Scientist: The binder covers a patch of exposed tryptophans and tyrosines, ringed by charged side chains, on a DUF3885 domain-containing protein from Rhizobium.

The target is: MAKMEFEAEAFCRDWKRSFANRLPMAWQLREDGHLPWVRFHSLPESKRWPTNVADERIILERAHALGDEVLGNGCECWHVECRREDDDEIENGAVSFGSVADVFSWEERKWVVFVSSEVWTPSAILAKRLISIARDETWPHSIFWMDKKHGQILAPYDGGFDLFLASMQQVEQVRTAHKDWLSPYPGGL

The starting minibinder is: MSKDSIKIEKYIKLLRFRFKHLPTDDIYQLYLKFRKQLPKSEVNPKYISKKQRKLFIKYLEEQ

The two are predicted to dock like this:
């Protein structure tokens, strides 16, 4: 009870400090255009979806390499899921994921922000979530991990990872460290 | 609503197979930009007509 209220309030403070009144939806953050941002692809040759175990291994290795840089291996971070409620159904188990930090209306749909304070480190549960995202099984929900100190974000999607970093200097550091994973497409998309 | 209309979200998911270089979120964002160019009287918040789908494909190909 008290822990869940504490987490929601703590996340809201961290979010407001880093992003003000922006919606906690990673793809909306990219649309902003003024945040320090870089995108990496999850598979060689920009393959979109995993089709075998070797692909899944590469996705997880890249996710953890980038996440360790963004969030810190073994560090606490916010696991954030901004989930859309369907008009016709009540999602069972929705509150079993951490705490409800916010509820809002956008595009005539109700969205609920779930947050959990988690340690960024390899686990079967994290791997399953990352692969589900890579397979596009979680759309339209926005799922990302955010460090607690600077509001840096790792936001996986089907085909790669969007990173929102504290500065353009950090963007260039990560870009240089993983240049082989950068998108070949215009605008780094 | 046209009888040839389909749910926007279903159509967006189908387009990922045609535009494999675009994540589903990116296709949806481009749809929202495209939709703002349409007369408000022609916009349905949940459905996209056959005419609008043809226009949206052209819009995507020009991006």
């Amino acid at each position: 009870m008290a822990k869940m209220e504490f987490e929601a309030e703590a996340f809201c403070r961290d979010w407001k400090r880093s992003f003000a009144n922006r919606l906690p939806m990673a793809w909306q953050l990219r649309e902003d255009g003024h945040l320090p941002w870089v995108r990496f692809h999850s598979l060689p040759e920009s393959k979109r979806w995993p089709t075998n175990v070797a692909d899944e291994r590469i996705i997880l290795e890249r996710a953890h390499a980038l996440g360790d840089e963004v969030l810190g291996n073994g560090c606490e971070c916010w696991h954030v899921e901004c989930r859309r409620e369907d008009d016709d159904e009540i999602e069972n188990g929705a509150v079993s994921f951490g705490s409800v930090a916010d509820v809002f209306s956008w595009e005539e749909r109700k969205w609920v922000v779930f947050v959990s304070s988690e340690v960024w480190t390899p686990s079967a549960i994290l791997a399953k979530r990352l692969i589900s995202i890579a397979r596009d099984e979680t759309w339209p929900h926005s799922i990302f991990w955010m460090d607690k100190k600077h509001g840096q974000i790792l936001a996986p999607y089907d085909g790669g990872f969007d990173l929102f970093l504290a500065s353009m200097q950090q963007v260039e550091q990560v870009r240089t460290a993983h240049k082989d994973w950068l998108s070949p497409y215009p605008g780094g998309l | 609503m046209s009888k040839d209309s389909i749910k926007i979200e279903k159509y967006i998911k189908l387009l990922r197979f045609r535009f494999k270089h675009l994540p589903t979120d990116d296709i949806y964002q481009l749809y929202l930009k495209f939709r703002k160019q349409l007369p408000k009287s022609e916009v349905n918040p949940k459905y996209i007509s056959k005419k609008q789908r043809k226009l949206f494909i052209k819009y995507l190909e020009e991006q």

Colleague: The structures are computed, and each substitution's effect is deduced from how a predictive model rates the interface, with nothing measured.

Scientist: In the binder's second helix, Asp25 rests against target Trp27 and hydrogen-bonds to Trp139. What does Asp25 to Met do?

Colleague: Predicted affinity rises, making this the current lead. Met25 gives up the hydrogen bond but lies against both Trp27 and Tyr157 of the target. A flexible, nonpolar chain probably suits those rings better than a carboxylate.

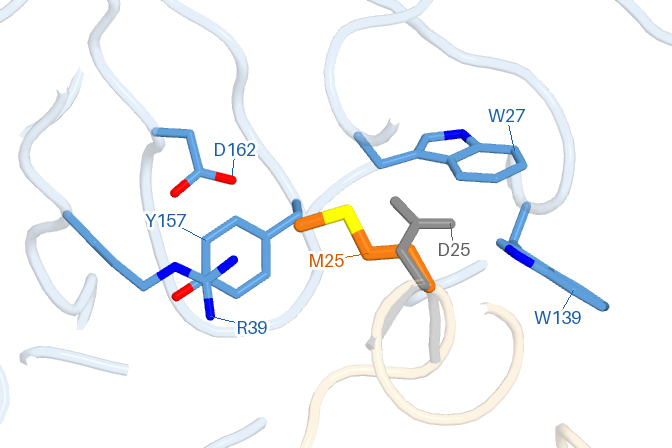
Asp25 to Met near target Trp27, Trp139 and Tyr157, with the old side chain gray, the new one orange and target residues blue. Only one of the repeated predictions is pictured each time, with dashes for its possible hydrogen bonds; some don't hold up in repeat predictions, and the text doesn't count them.

Scientist: Phe17, in the binder's first helix, leans on target Trp49. What about Phe17 to Met?

Colleague: It is predicted to be harmless, with no real gain, so Phe17 stays. Methionine also reaches Trp49, suggesting that this contact needs no ring.

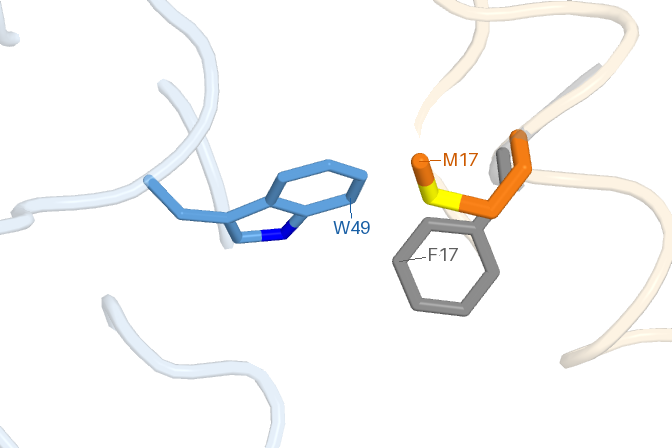
Phe17 to Met beside target Trp49.

Scientist: Next come Arg16 to Tyr and Leu22 to His. Arg16 lies against target Trp49 and forms a salt bridge with Asp136, while Leu22, in the loop, only grazes target Arg48.

Colleague: The pair is strongly disfavored by the calculation, which cannot place the binder reliably. Losing arginine's charge pairing is a plausible cause, but the histidine could also contribute.

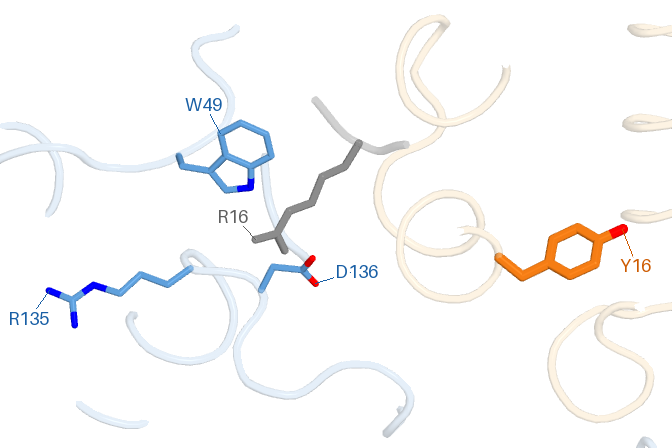
Arg16 to Tyr, overlaid on the earlier pose, near target Trp49, Arg135 and Asp136.

Scientist: Back at the contact with target Trp49, how does Phe17 to Tyr fare?

Colleague: It is about level by the score, and the current lead stands. Tyrosine keeps the contact, and its hydroxyl seems to add nothing.

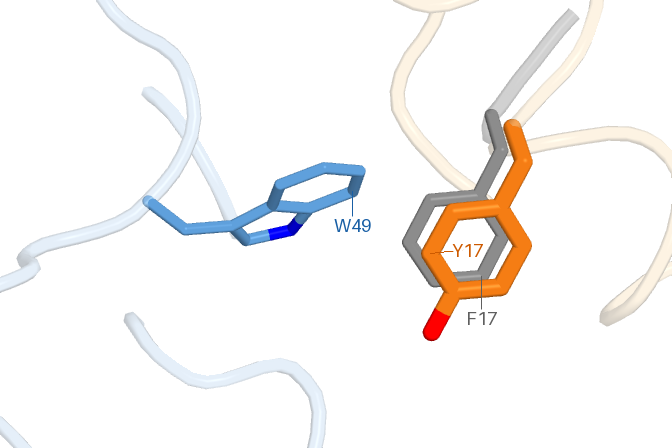
Phe17 to Tyr beside target Trp49.

Scientist: What about Pro23 to Glu with Tyr28 to Leu? The loop proline touches target Arg48 and Tyr157, and the helical tyrosine touches target Trp27 and Trp139.

Colleague: Predicted affinity falls sharply, and no dependable pose emerges. The design sacrifices both a rigid loop residue and a ring that meets two tryptophans, and either loss might matter.

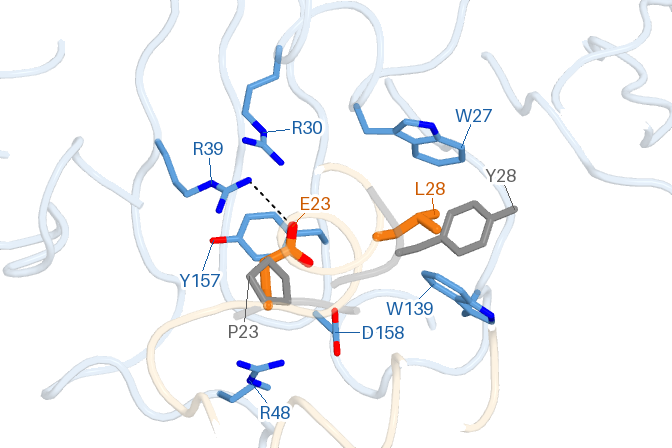
Pro23 to Glu and Tyr28 to Leu, with target Trp27, Arg48, Trp139 and Tyr157.

Scientist: Met25 sits against target Trp27 and Tyr157. What happens with Met25 to Glu?

Colleague: That is predicted to weaken binding. Glu25 keeps both contacts and gains a salt bridge to target Arg39, but it also approaches the negative Asp162. Methionine outranks both acids, so this site apparently prefers an uncharged chain.

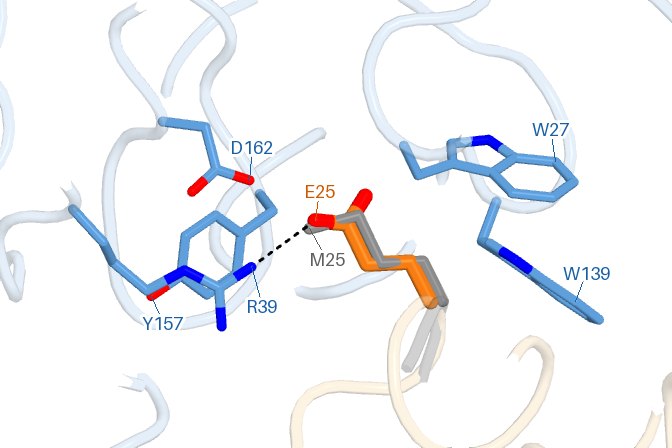
Met25 to Glu among target Trp27, Arg39, Tyr157 and Asp162.

Scientist: Now take Lys20 to Pro with Asp26 to Glu. Lys20's backbone, in the loop, hydrogen-bonds to target Arg48, and Asp26, in the second helix, pairs with target Arg30 and Arg39.

Colleague: This design is superior by the score and becomes the current lead. Pro20 preserves the backbone bond, while the longer Glu26 keeps both salt bridges and also nestles against Arg30. A stiffer loop or better reach could be responsible, but the two cannot be separated.

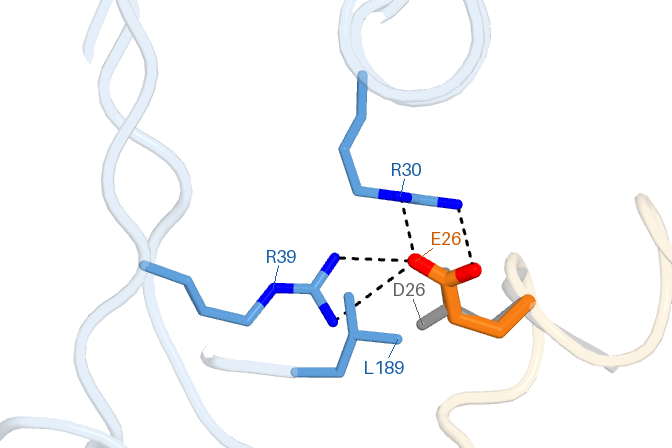
Asp26 to Glu with target Arg30, Arg39 and Leu189.

Scientist: What of Lys13 to Arg, Glu26 to Pro and Lys33 to Ser? Lys13 hydrogen-bonds to the backbone of target Asp136, Glu26 holds those two arginines, and Lys33 pairs with target Glu31.

Colleague: Together they are predicted to be very harmful, leaving the binder's placement uncertain. Proline and serine cannot form the old salt bridges, and proline may distort the helix, though no single culprit is established.

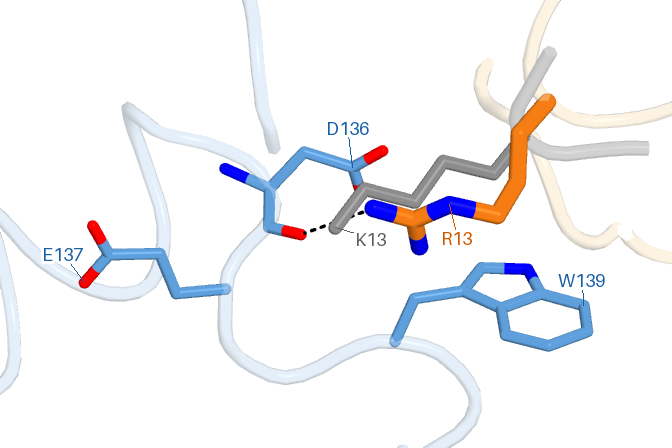
Lys13 to Arg near target Asp136, Glu137 and Trp139.

Scientist: Glu9, in the first helix, pairs with target Arg84 and Arg109 and touches Trp139 and Pro140. Pro45, in a later loop, meets target Glu108 and Arg109, and Met25 still meets Trp27 and Tyr157. How about Glu9 to Asp, Met25 to Asp and Pro45 to Lys?

Colleague: The calculation disfavors them. Lys45 gains a salt bridge to Glu108, but the shorter Asp9 loses Arg109 and Asp25 loses Tyr157. Giving up methionine probably contributes, given the earlier comparison at that position.

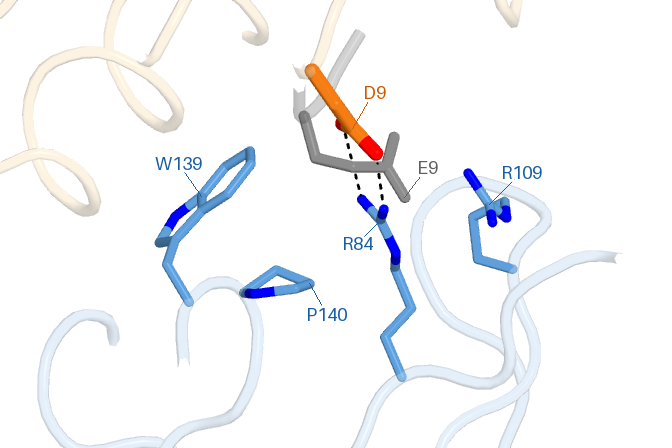
Glu9 to Asp with target Arg84, Arg109, Trp139 and Pro140.

Scientist: Suppose Glu9 to Asp comes with Thr24 to Lys and Gln29 to Glu. Thr24 hydrogen-bonds to target Asp136 and touches Trp139. Gln29 lies against target Trp27 and Glu31, hydrogen-bonding to Gln28 and the Trp27 backbone.

Colleague: Predicted affinity falls. Lys24 pairs with target Asp136 and Asp158, and Glu29 with Arg30. However, Glu29 sits near target Glu31 and Asp9 near target Asp87, so repulsion and lost hydrogen bonds may outweigh the new salt bridges.

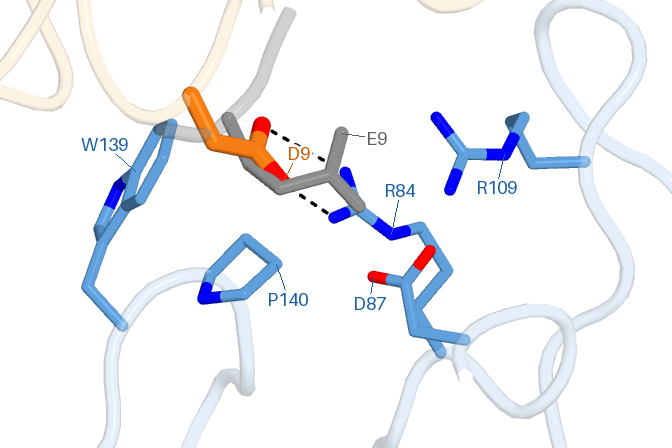
Glu9 to Asp near target Arg84, Asp87 and Arg109.

Scientist: Leu32, in the second helix, rests on target Trp106 and Glu107. What if Leu32 to Arg accompanies Phe17 to Tyr, at the Trp49 contact?

Colleague: That design is far inferior by the score. Tyr17 keeps its contact, and Arg32 keeps leucine's while forming salt bridges to target Glu31 and Glu107. Tyrosine alone is neutral, which points to arginine or the combination. Some contacts lapse elsewhere, but the size of the drop is unexplained.

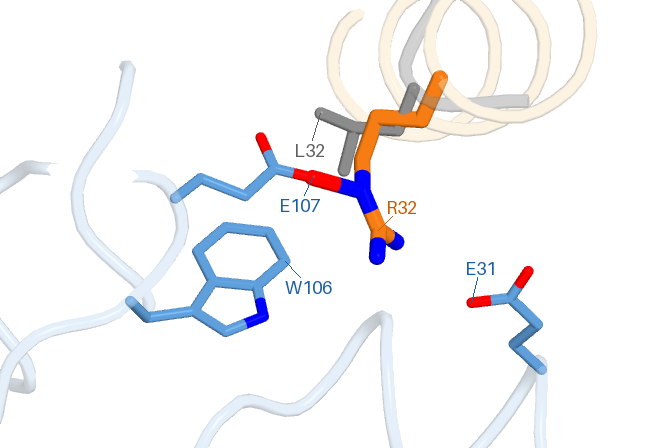
Leu32 to Arg with target Glu31, Trp106 and Glu107.

Scientist: And Gln29 to Ile alone, where glutamine touches target Trp27, Gln28 and Glu31?

Colleague: It is predicted to be harmful. Ile29 retains only Trp27, and its side chain cannot make glutamine's hydrogen bonds, a likely cost in these surroundings.

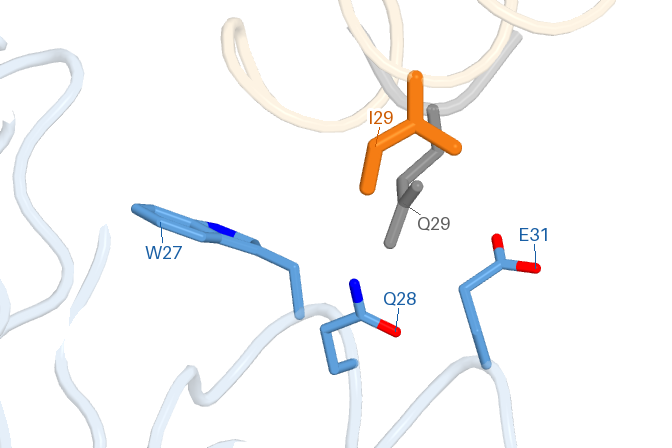
Gln29 to Ile beside target Trp27, Gln28 and Glu31.

Scientist: Consider Glu9 to Ile, Phe17 to Tyr and Lys46 to Arg. Glu9 holds target Arg84 and Arg109, Phe17 meets Trp49, and the loop's Lys46 pairs with target Asp87 and touches Arg109.

Colleague: This is predicted to weaken binding greatly, and the binder shifts. Tyr17 stays on Trp49, but Ile9 keeps only target Trp139 and Arg46 finds no lasting partner. Losing the salt bridges at both positions may loosen that edge.

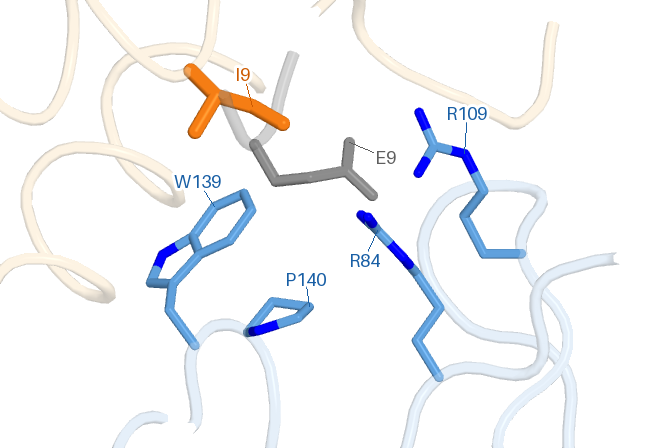
Glu9 to Ile with target Arg84, Arg109, Trp139 and Pro140.

Scientist: What about Glu9 to Asp, Gln29 to Ile and Leu32 to Arg together? The old residues hold the target's Arg84 and Arg109, its Trp27, Gln28 and Glu31, and its Trp106 and Glu107, respectively.

Colleague: The calculation favors this design, which becomes the current lead. Asp9 keeps just Arg84, and Ile29 lies against Trp27 and Glu31. Arg32 pairs with Glu31 and Glu107, and now rests on Trp27 instead of Trp106. Binder Tyr28 also gains a hydrogen bond to Glu107.

Each substitution appears in an earlier, inferior design, so context evidently matters. Perhaps Ile29 and Arg32, a helical turn apart, fit around Trp27 together, though the contacts do not settle it.

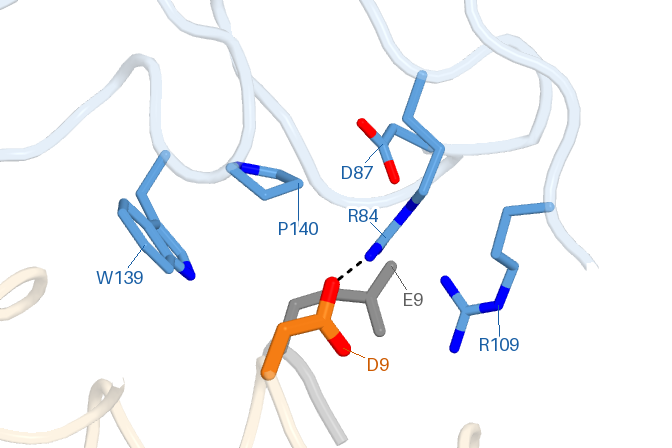
Glu9 to Asp with target Arg84, Asp87, Arg109 and Trp139.

Scientist: Lys7, just before the first helix, pairs with target Asp88, and His21's backbone bonds to target Arg48. What do Lys7 to Arg and His21 to Trp do?

Colleague: Predicted affinity is essentially unchanged, so neither is kept. Arg7 leaves Asp88 and approaches the positive target Arg84 and Arg109, with no evident net penalty. Trp21 retains the backbone bond, which needs no particular side chain.

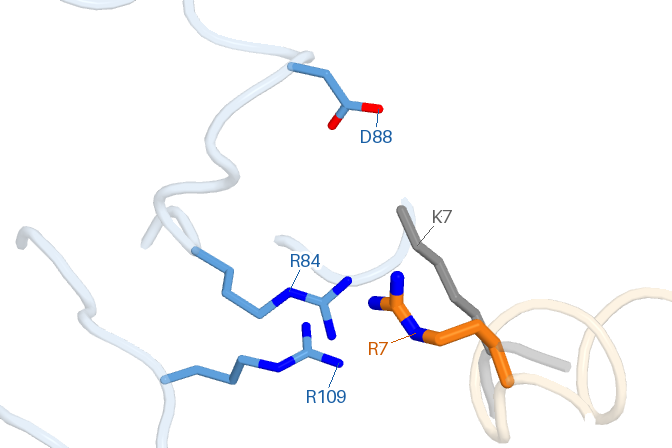
Lys7 to Arg near target Arg84, Asp88 and Arg109.

Scientist: Which design is best overall?

Colleague: The one carrying Asp9, Pro20, Met25, Glu26, Ile29 and Arg32. It is far superior to the start by the score, with a confidently modelled interface.

Its sequence is: MSKDSIKIDKYIKLLRFRFPHLPTMEIYILYRKFRKQLPKSEVNPKYISKKQRKLFIKYLEEQ

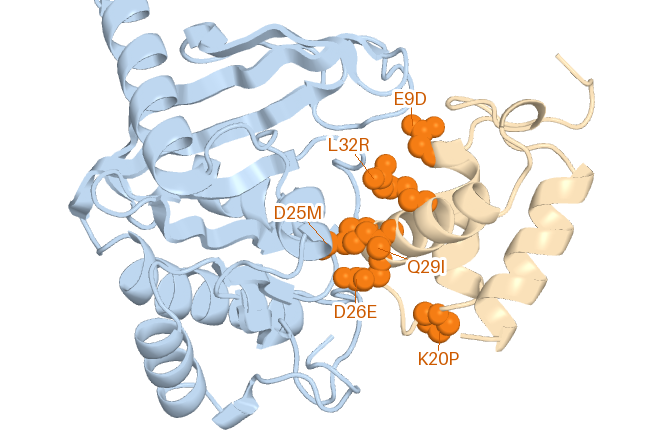
The final complex, with the target pale blue, the binder pale orange and the side chains that differ from the start as orange spheres.

Scientist: So what does this target want from a binder?

Colleague: The predictions favor nonpolar and aromatic side chains over the target's Trp27, Trp139 and Tyr157, supplied by binder Pro23, Met25 and Tyr28. Around them, they favor matched charges: an acid at position 9 for target Arg84, Glu26 for Arg30 and Arg39, and Arg16 for Asp136. The loop holds target Arg48 through backbone bonds at Pro20 and His21. Apart from Met25, this advice rests on contacts and grouped substitutions.

Position 17 accepts Phe, Met or Tyr against target Trp49. Ile29 and Arg32 are favored only together, in a design that also has Asp9. The predictions argue against acids at position 25, against stripping away established salt bridges, and against assuming that a new salt bridge will help, especially beside a like charge.